The target is SlyB protein from Flavobacteriales.

Target sequence: MIKNLLTSSALVLSFTLISFNAKAQENDISVMKQQSEVLKLNADLMDKKIDWEKEKQNNTKIQASVASLNKKSDNETDDYHPSKDPKDTAKDAKNAAKILKLTESANKDLERSNNKMIDIEGDIRKLEKKLEKLKYTVELKEK

Starting minibinder sequence: MIEAIIAIKKEIEDLIEELERRLRRNRKRPGGNPQARKALQQVLRNAMRFARKLKEAVVEYRSRS

Folding the sequences together gives this model.
Amino acid sequence: MIKNLLTSSALVLSFTLISFNAKAQENDISVMKQQSEVLKLNADLMDKKIDWEKEKQNNTKIQASVASLNKKSDNETDDYHPSKDPKDTAKDAKNAAKILKLTESANKDLERSNNKMIDIEGDIRKLEKKLEKLKYTVELKEK
Amino acid sequence: MIEAIIAIKKEIEDLIEELERRLRRNRKRPGGNPQARKALQQVLRNAMRFARKLKEAVVEYRSRS
Repeated sequence: MIKNLLTSSALVLSFTLISFNAKAQENDISVMKQQSEVLKLNADLMDKKIDWEKEKQNNTKIQASVASLNKKSDNETDDYHPSKDPKDTAKDAKNAAKILKLTESANKDLERSNNKMIDIEGDIRKLEKKLEKLKYTVELKEK
Repeated sequence: MIEAIIAIKKEIEDLIEELERRLRRNRKRPGGNPQARKALQQVLRNAMRFARKLKEAVVEYRSRS
């Protein structure tokens, strides 16, 4: 029995083979539905890869900001020297504390970005597994 | 004005506690980013050094009166 369910030339005929024709037509529809799902999953996969690249670029910017703020915090806390006037000392301390808090905030941003990239990578792996299963199933039907 | 310095010292001590909590969480993730962990350790070192300097400043100013 020659089954090439995806070749349109193999389906040259005829409404007179109702049970066989109906069965062949159902297989074509099933294959078309699976092909449509594969296309959708590939589009979703591409979108996730784009999201990963966008977040990688953001992650690189955050890493640079963290490095710059850590250097600034290191300088401010190392060079901090209480003056003889407590009012001046309090002003300088407030400025140094502000820079430390900015540095801590940038470190939080980096942690969130790292976690987001991990989540996107997980989504990519799930989509790739779904595609592998569907491609294997479609290939078996086409044979 | 010593009160303002003491308030800032408390803010930095609260920051130190938060940084220590985050370092403990990051230690439990062996696949974590080592550069991010080092950057977080540097912030903690700077905050601890600053808190010590603030404590010394308060002691110094109280001794003047």

All structures and binding outcomes here are computed predictions, not measurements.

The binder's N-terminal Met1 rests on target Pro86 and Lys87, while its Arg49, in helix 2, forms a salt bridge with target Asp74, hydrogen-bonds to Thr77 and touches Asp78. What does Met1Glu/Arg49Leu do?

Prediction: Computed binding holds level, so the starting design remains the reference, the best so far and the basis of the next mutant. Glu1 only grazes the target, and Leu49 lies against target Thr77. A new hydrogen bond from binder Gln42 to target Asp74 may help offset the lost salt bridge.

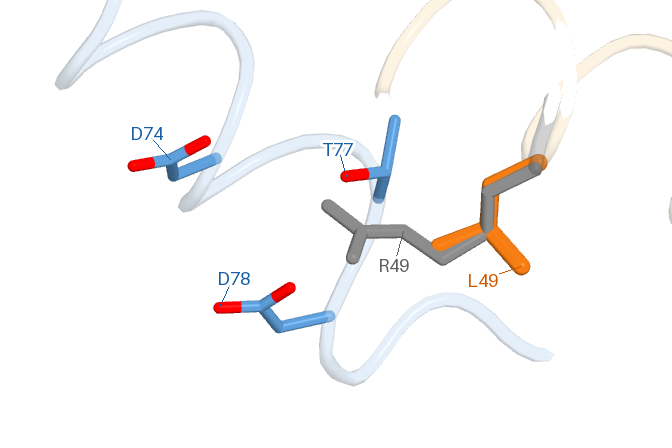
Arg49Leu beside target Asp74, Thr77 and Asp78, with the old side chain gray, the new one orange and target residues blue. These views use one predicted model apiece and draw its polar contacts as dashes; some don't hold up in repeat predictions, and the text doesn't count them.

Binder Glu18, in helix 1, sits near the like charge of target Glu104, and binder Leu40, in helix 2, leans on target Asn107. How does Glu18Asn/Leu40Glu fare?

Prediction: Computed binding goes down sharply, and the mutant is dropped. The binder docks differently, with Glu40 against target Ile29 and Met32 and Asn18 brushing target Asn21. Burying a charge in place of leucine probably disfavors the original pose, though neither swap is tested alone.

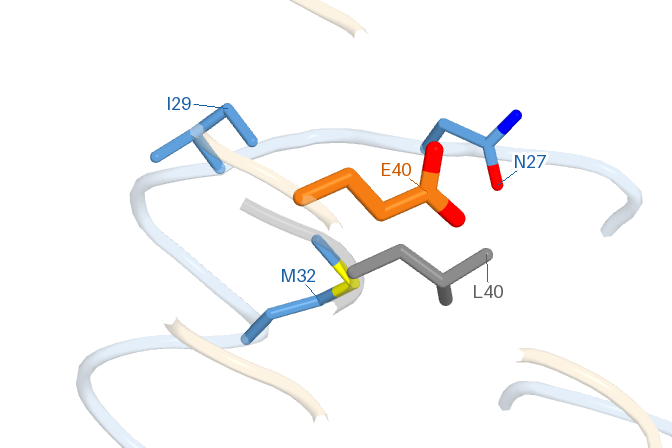
Leu40Glu with the binders superimposed, beside target Asn27, Ile29 and Met32.

In binder helix 1, Ile2 has no lasting target contact, and Glu18 still faces target Glu104. What follows from Ile2Val/Glu18Arg?

Prediction: Computed binding goes up, and this mutant becomes the reference. Arg18 forms a salt bridge with target Glu104, although binder Arg22 now lies near the like charge of target Lys108. Since Val2 stays clear of the target, turning repulsion into attraction at position 18 is the likely cause.

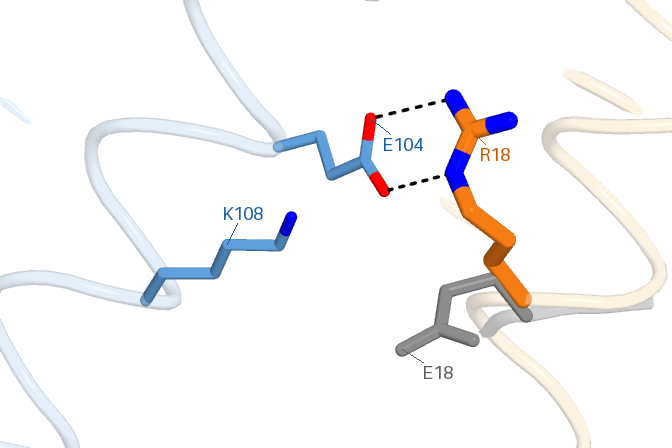
Glu18Arg with target Glu104 and Lys108.

Binder Leu19, in helix 1, just reaches target Glu104, and Arg29, in the binder's connecting loop, hydrogen-bonds to target Asn115. What is the effect of Leu19Lys/Arg29Phe?

Prediction: Computed binding goes far down, and the reference stands. Lys19 pairs with target Glu104 but also approaches the positive Lys108, while Phe29 finds no stable partner. The repulsion, the lost loop hydrogen bond or both may outweigh the new salt bridge.

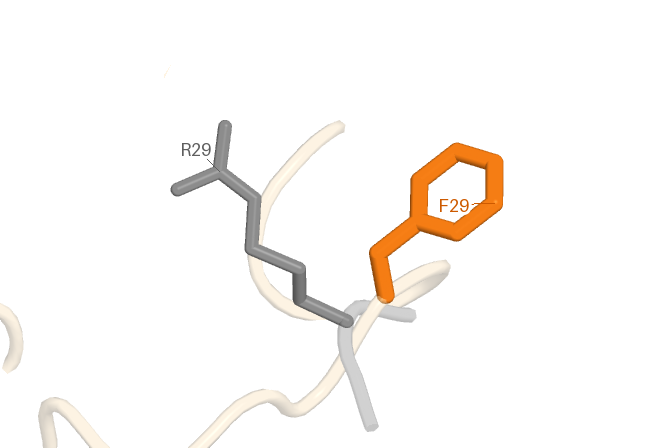
Arg29Phe with the binders superimposed and no target residue near enough to draw.

In binder helix 2, Ala39 hydrogen-bonds through its backbone to target Asn70, and Ala57 touches target Pro82. What happens with Ala39Asn/Ala57Val?

Prediction: Computed binding is about the same, and neither swap is kept. Asn39 meets target Val66 and hydrogen-bonds to Asn70, while Val57 stays on target Pro82. Losses elsewhere may cancel any gain, as binder Ala36 leaves target Leu110 and binder Tyr61 leaves target Ser83 and Pro86.

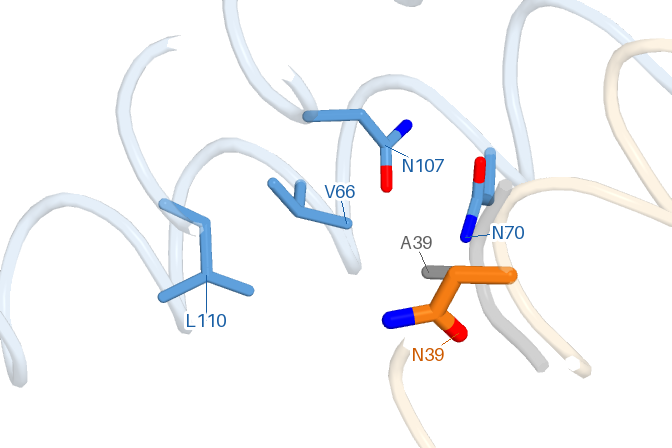
Ala39Asn among target Val66, Asn70, Asn107 and Leu110.

Binder Asn26, late in helix 1, grazes target Glu111. Binder Tyr61, late in helix 2, covers target Pro86 and Thr89 and hydrogen-bonds to Thr89 and the Ser83 backbone. How does Asn26His/Tyr61Glu compare with the reference?

Prediction: There is little change in computed binding, so the reference stays. His26 is as peripheral as the asparagine was. Glu61 loses the hydrogen bonds but still touches target Pro86, and binder Arg64 picks up the target's Ser83 backbone, perhaps compensating.

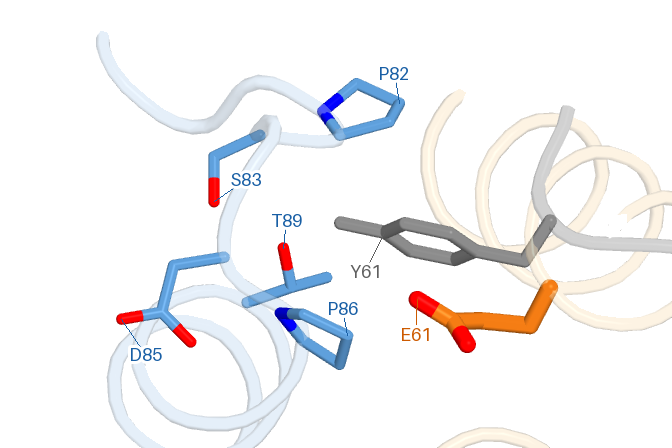
Tyr61Glu with target Ser83, Pro86 and Thr89.

Along binder helix 2, Lys53 hydrogen-bonds to the backbone of target Thr77, Asp78 and Tyr80, and Ala57 sits against target Pro82. What does Lys53His/Ala57Trp bring?

Prediction: Computed binding hardly moves, and the mutant is set aside. Of the three hydrogen bonds, His53 keeps only that to target Thr77. Trp57 spreads over target Pro82, Pro86 and Thr89, bonding to Thr89 and the Ser83 backbone. The large ring may simply repay what is lost with the lysine.

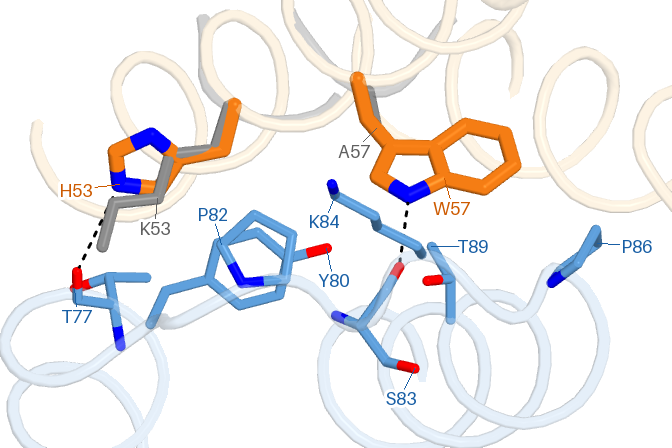
Lys53His/Ala57Trp with target Thr77, Tyr80, Pro82, Ser83, Pro86 and Thr89.

Binder Leu19 lightly contacts target Glu104, while binder Tyr61 engages target Ser83, Pro86 and Thr89. Where does Leu19Phe/Tyr61Ser lead?

Prediction: Computed binding goes down steeply, and both swaps are discarded. Phe19 presses against target Glu104, Ser61 makes no lasting contact, and binder Arg64 loses its hydrogen bond to the target's Lys84 backbone. Serine may be too short to reach target Pro86 as glutamate did. However, both mutants that replace Leu19 fare badly, so either swap could be responsible.

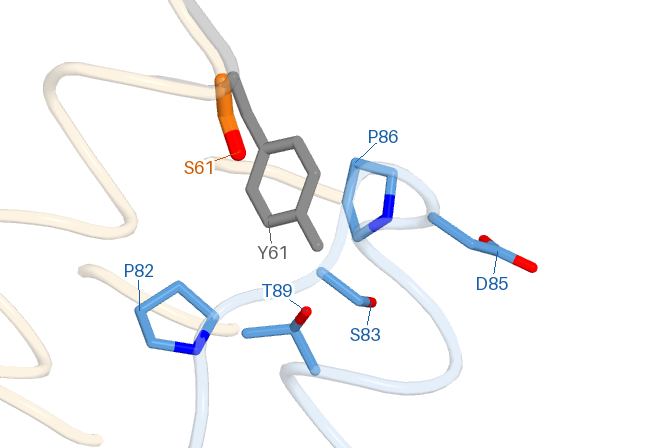
Tyr61Ser with target Ser83, Pro86 and Thr89.

Binder Glu11, in helix 1, forms a salt bridge with target Lys101, and Asn33, in the binder's loop, touches target Asn114. What comes of Glu11Lys/Asn33Ile?

Prediction: Computed binding goes down, leaving the reference in place. Ile33 keeps the contact with target Asn114, but Lys11 no longer engages the target. The charge reversal is the likelier cause, since it removes the acidic partner of target Lys101.

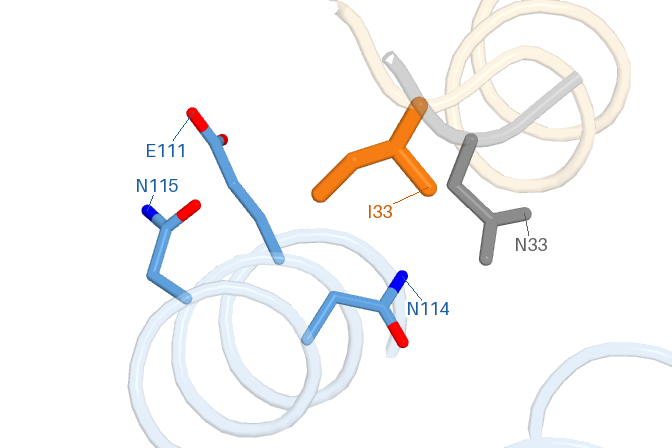
Asn33Ile near target Glu111, Asn114 and Asn115.

Midway along binder helix 2, Val43 contacts target Thr103 and Asn46 contacts target Asp74. How does the design respond to Val43Leu/Asn46Ser?

Prediction: Computed binding goes up, and both swaps join Ile2Val/Glu18Arg in the reference. Leu43 reaches target Glu104 as well as Thr103, and Ser46 settles against target Ser73. A longer hydrophobic side chain one turn from a smaller residue may fit the target's helices more closely, but their contributions cannot be separated.

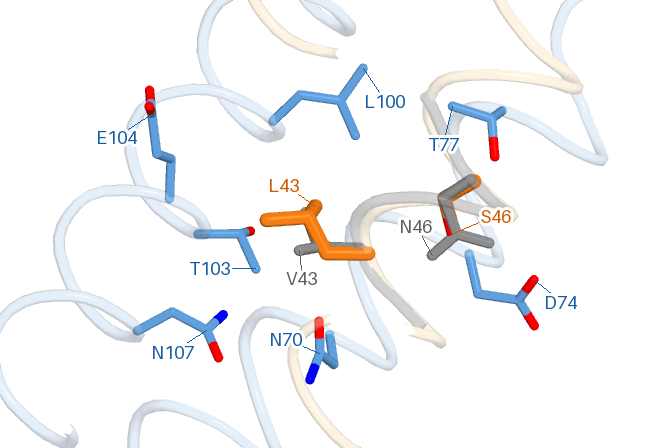
Val43Leu/Asn46Ser with target Asn70, Asp74, Thr103 and Glu104.

Binder Met1 lies on target Pro86 and Lys87, and binder Ile8, in helix 1, on target Ala93 and Lys94. What is expected of Met1Ser/Ile8Val?

Prediction: Computed binding is essentially unchanged, as is the reference. Ser1 only skims the target, while Val8 retains both of the isoleucine's partners. The methionine's packing seems dispensable, and a smaller branched side chain appears sufficient at position 8.

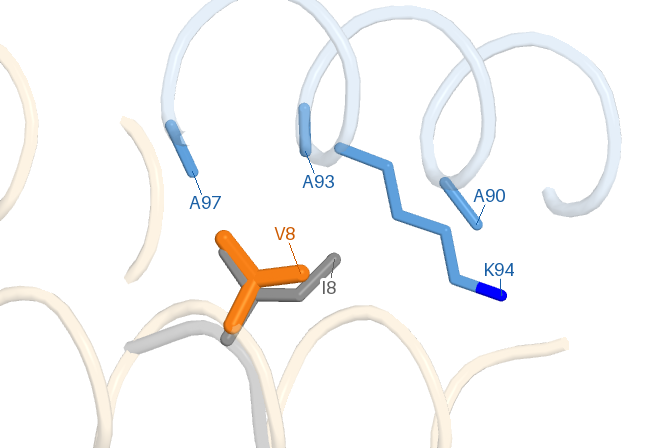
Ile8Val with target Ala90, Ala93, Lys94 and Ala97.

Binder Ile5, in helix 1, meets target Thr89 and Ala90, next to where binder Met1 meets target Pro86 and Lys87. What about Met1Ser/Ile5Val?

Prediction: Again computed binding stays level, and nothing is carried forward. Ser1 makes only glancing contact, Val5 keeps target Thr89 and Ala90, and binder Val2 now touches target Pro86. Valine apparently supplies enough nonpolar surface for these small target residues.

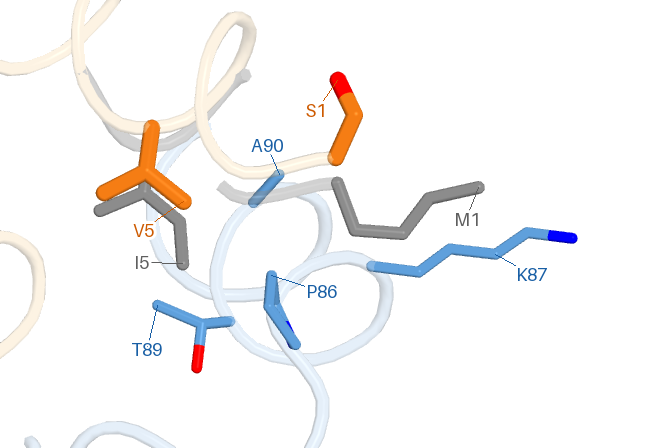
Met1Ser/Ile5Val with target Pro86, Lys87, Thr89 and Ala90.

Binder Glu11 pairs with target Lys101, and binder Leu40 rests against target Asn107. What results from Glu11Asp/Leu40Glu?

Prediction: Computed binding goes down a long way, and the mutant is rejected. The binder cannot be placed reliably, so there are no new contacts to interpret. Both mutants carrying Leu40Glu lose the original pose, which points to that swap, although the shorter Asp11 could also reach target Lys101 less easily.

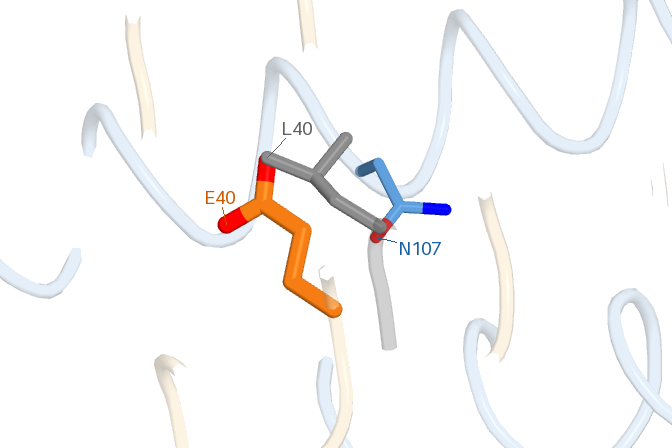
Leu40Glu overlaid on the reference pose, beside target Asn107.

Binder Met1 touches target Pro86 and Lys87, and the backbone of binder Ala39 bonds to target Asn70. How does Met1Ser/Ala39Ser turn out?

Prediction: No clear shift appears in computed binding, and the reference is retained. Ser1 again has little contact. Ser39 keeps the backbone bond and adds hydrogen bonds to target Asn70 and Asn107. These may gain little because the same polar groups must give up bonds to water.

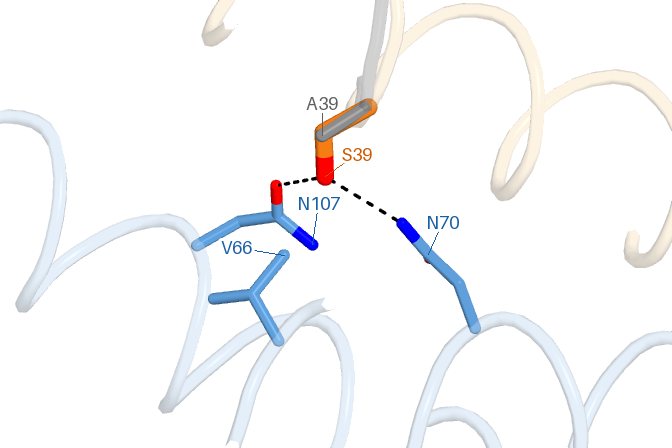
Ala39Ser with target Val66, Asn70 and Asn107.

Binder Ala4, in helix 1, brushes target Ala90. Binder Phe50, in helix 2, nestles among target Thr77, Tyr80, Ala93, Ala96, Ala97 and Leu100. What does Ala4Val/Phe50Tyr do?

Prediction: Computed binding remains much as before, and the swaps are not adopted. Val4 stays at the fringe. Tyr50 hydrogen-bonds to the backbone of target Asp92 and Ala93 but gives up Ala97 and Leu100, while binder Ile12 and Leu43 take up contact with that leucine. The site seems to accept either aromatic ring.

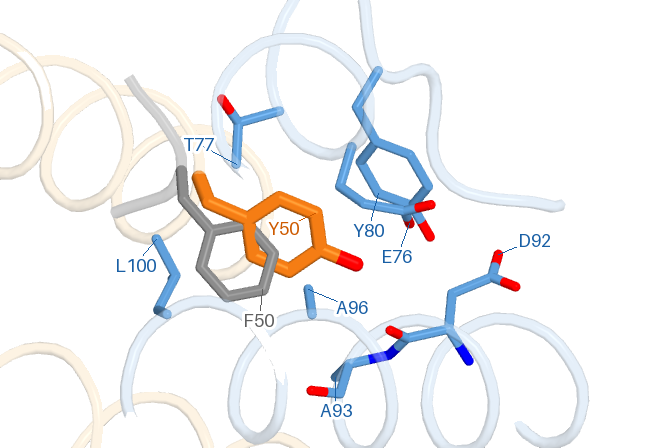
Phe50Tyr among target Thr77, Tyr80, Asp92, Ala93, Ala96 and Leu100.

On binder helix 2, Gln42 lies against target Asn70 and Leu54 against target Tyr80. What happens with Gln42Arg/Leu54Arg?

Prediction: Computed binding goes down heavily, so the reference holds. The binder adopts another pose, in which neither arginine has a stable target contact. A long, charged side chain plausibly disrupts the nonpolar packing beside target Tyr80, though Arg42 may share the blame.

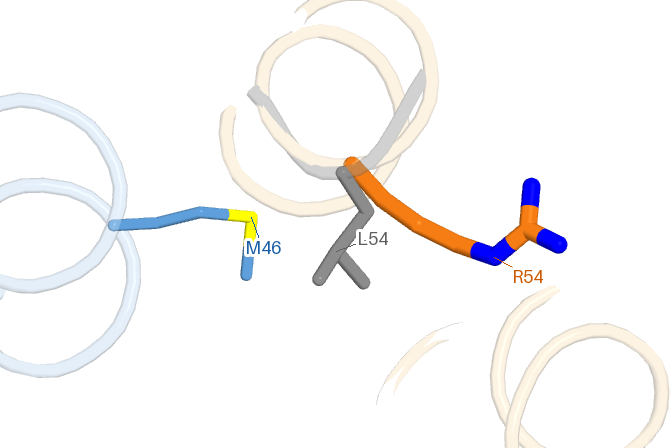
Leu54Arg with the binders superimposed, beside target Met46.

Toward opposite ends of binder helix 2, Ala36 skims target Asn107, Leu110 and Asn114, and Tyr61 contacts target Ser83, Pro86 and Thr89. How does Ala36Leu/Tyr61Leu fare?

Prediction: The mutant roughly matches the reference in computed binding and does not replace it. Leu36 rests on target Leu110 and Glu111, and Leu61 keeps only target Pro86. As with Glu61, the tyrosine's hydrogen bonds seem expendable while that proline is covered, though Leu36 may be compensating.

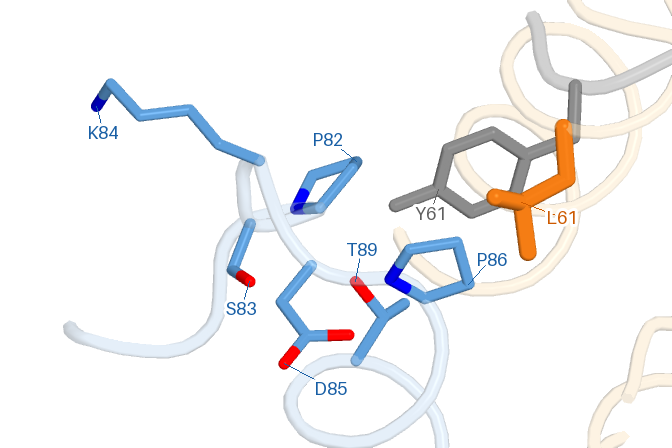
Tyr61Leu with target Ser83, Pro86 and Thr89.

Binder Ala36 lies at the edge of target Asn107, Leu110 and Asn114, and binder Ser46 sits against target Ser73. What is the effect of Ala36Val/Ser46Leu?

Prediction: Computed binding goes down, and neither swap survives. Val36 touches target Leu110 and Glu111, as the tolerated Leu36 did, so suspicion falls on Leu46, now against target Ser73 and Asp74. Its nonpolar bulk may push helix 2 off this polar patch, consistent with binder Ala39 losing its bond to target Asn70.

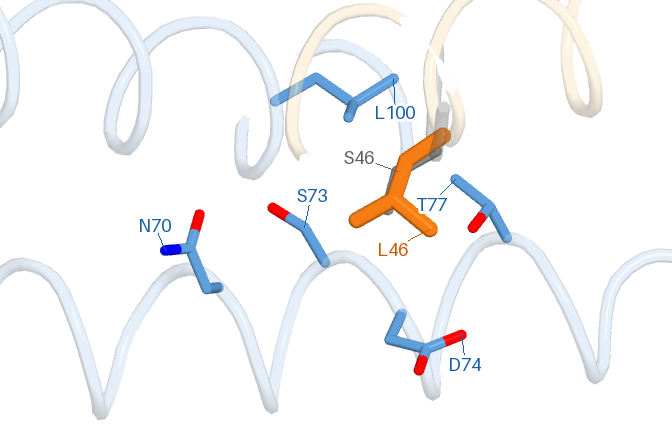
Ser46Leu with target Asn70, Ser73, Asp74 and Thr77.

Binder Phe50 fills the space between target Thr77, Tyr80 and the helix face from Ala93 to Leu100, and binder Leu54 also touches target Tyr80. What follows from Phe50Ile/Leu54Tyr?

Prediction: Computed binding goes down, and the reference is kept. Ile50 contacts target Glu76, Thr77 and Leu100, while Tyr54 turns to target Thr89 and Ala93, bonding to the latter's backbone. Neither holds target Tyr80, which also loses its backbone bond from binder Lys53. Loosening this region probably explains the decline, though either swap could drive it.

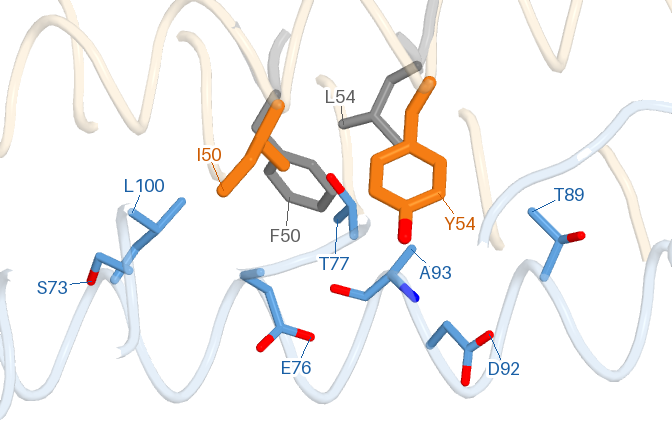
Phe50Ile/Leu54Tyr with target Glu76, Thr77, Thr89, Ala93 and Leu100.

The best design overall carries Ile2Val/Glu18Arg/Val43Leu/Asn46Ser. Its computed binding is far above that of the starting design, and its interface is predicted with confidence.

Final sequence: MVEAIIAIKKEIEDLIERLERRLRRNRKRPGGNPQARKALQQLLRSAMRFARKLKEAVVEYRSRS

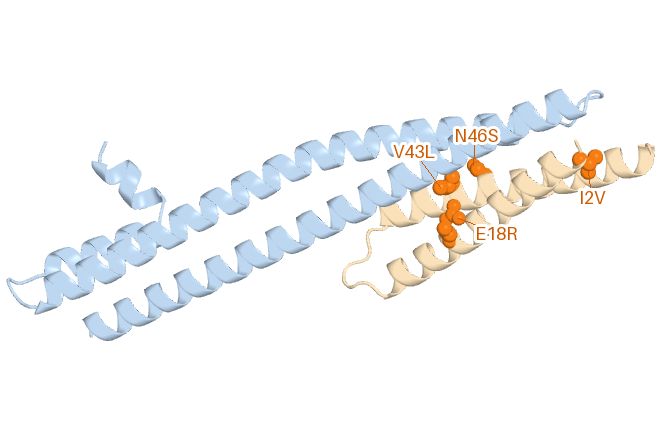
The final complex, with the target pale blue, the binder pale orange and side chains that differ from the start as orange spheres.

Against this target, the predictions favor complementary charges along binder helix 1: Glu11 for target Lys101, Arg18 for target Glu104 and Arg22 for target Glu111. Earlier in that helix, isoleucine or valine serves at positions 5 and 8. On helix 2 they favor leucines at 40, 43 and 54, a small residue such as serine at 46, and an aromatic ring at 50 beside target Tyr80. Binder position 61 appears to need enough length to reach target Pro86, whereas positions 1, 4, 39, 49, 53 and 57 tolerate the swaps tried.

Because the swaps come in pairs, what to avoid is an inference. The predictions disfavor glutamate at binder position 40, arginine at 42 and 54 together, lysine at 11, nonpolar bulk at 46, and losing the packing around target Tyr80. They also favor leaving binder Leu19 and Arg29 in place.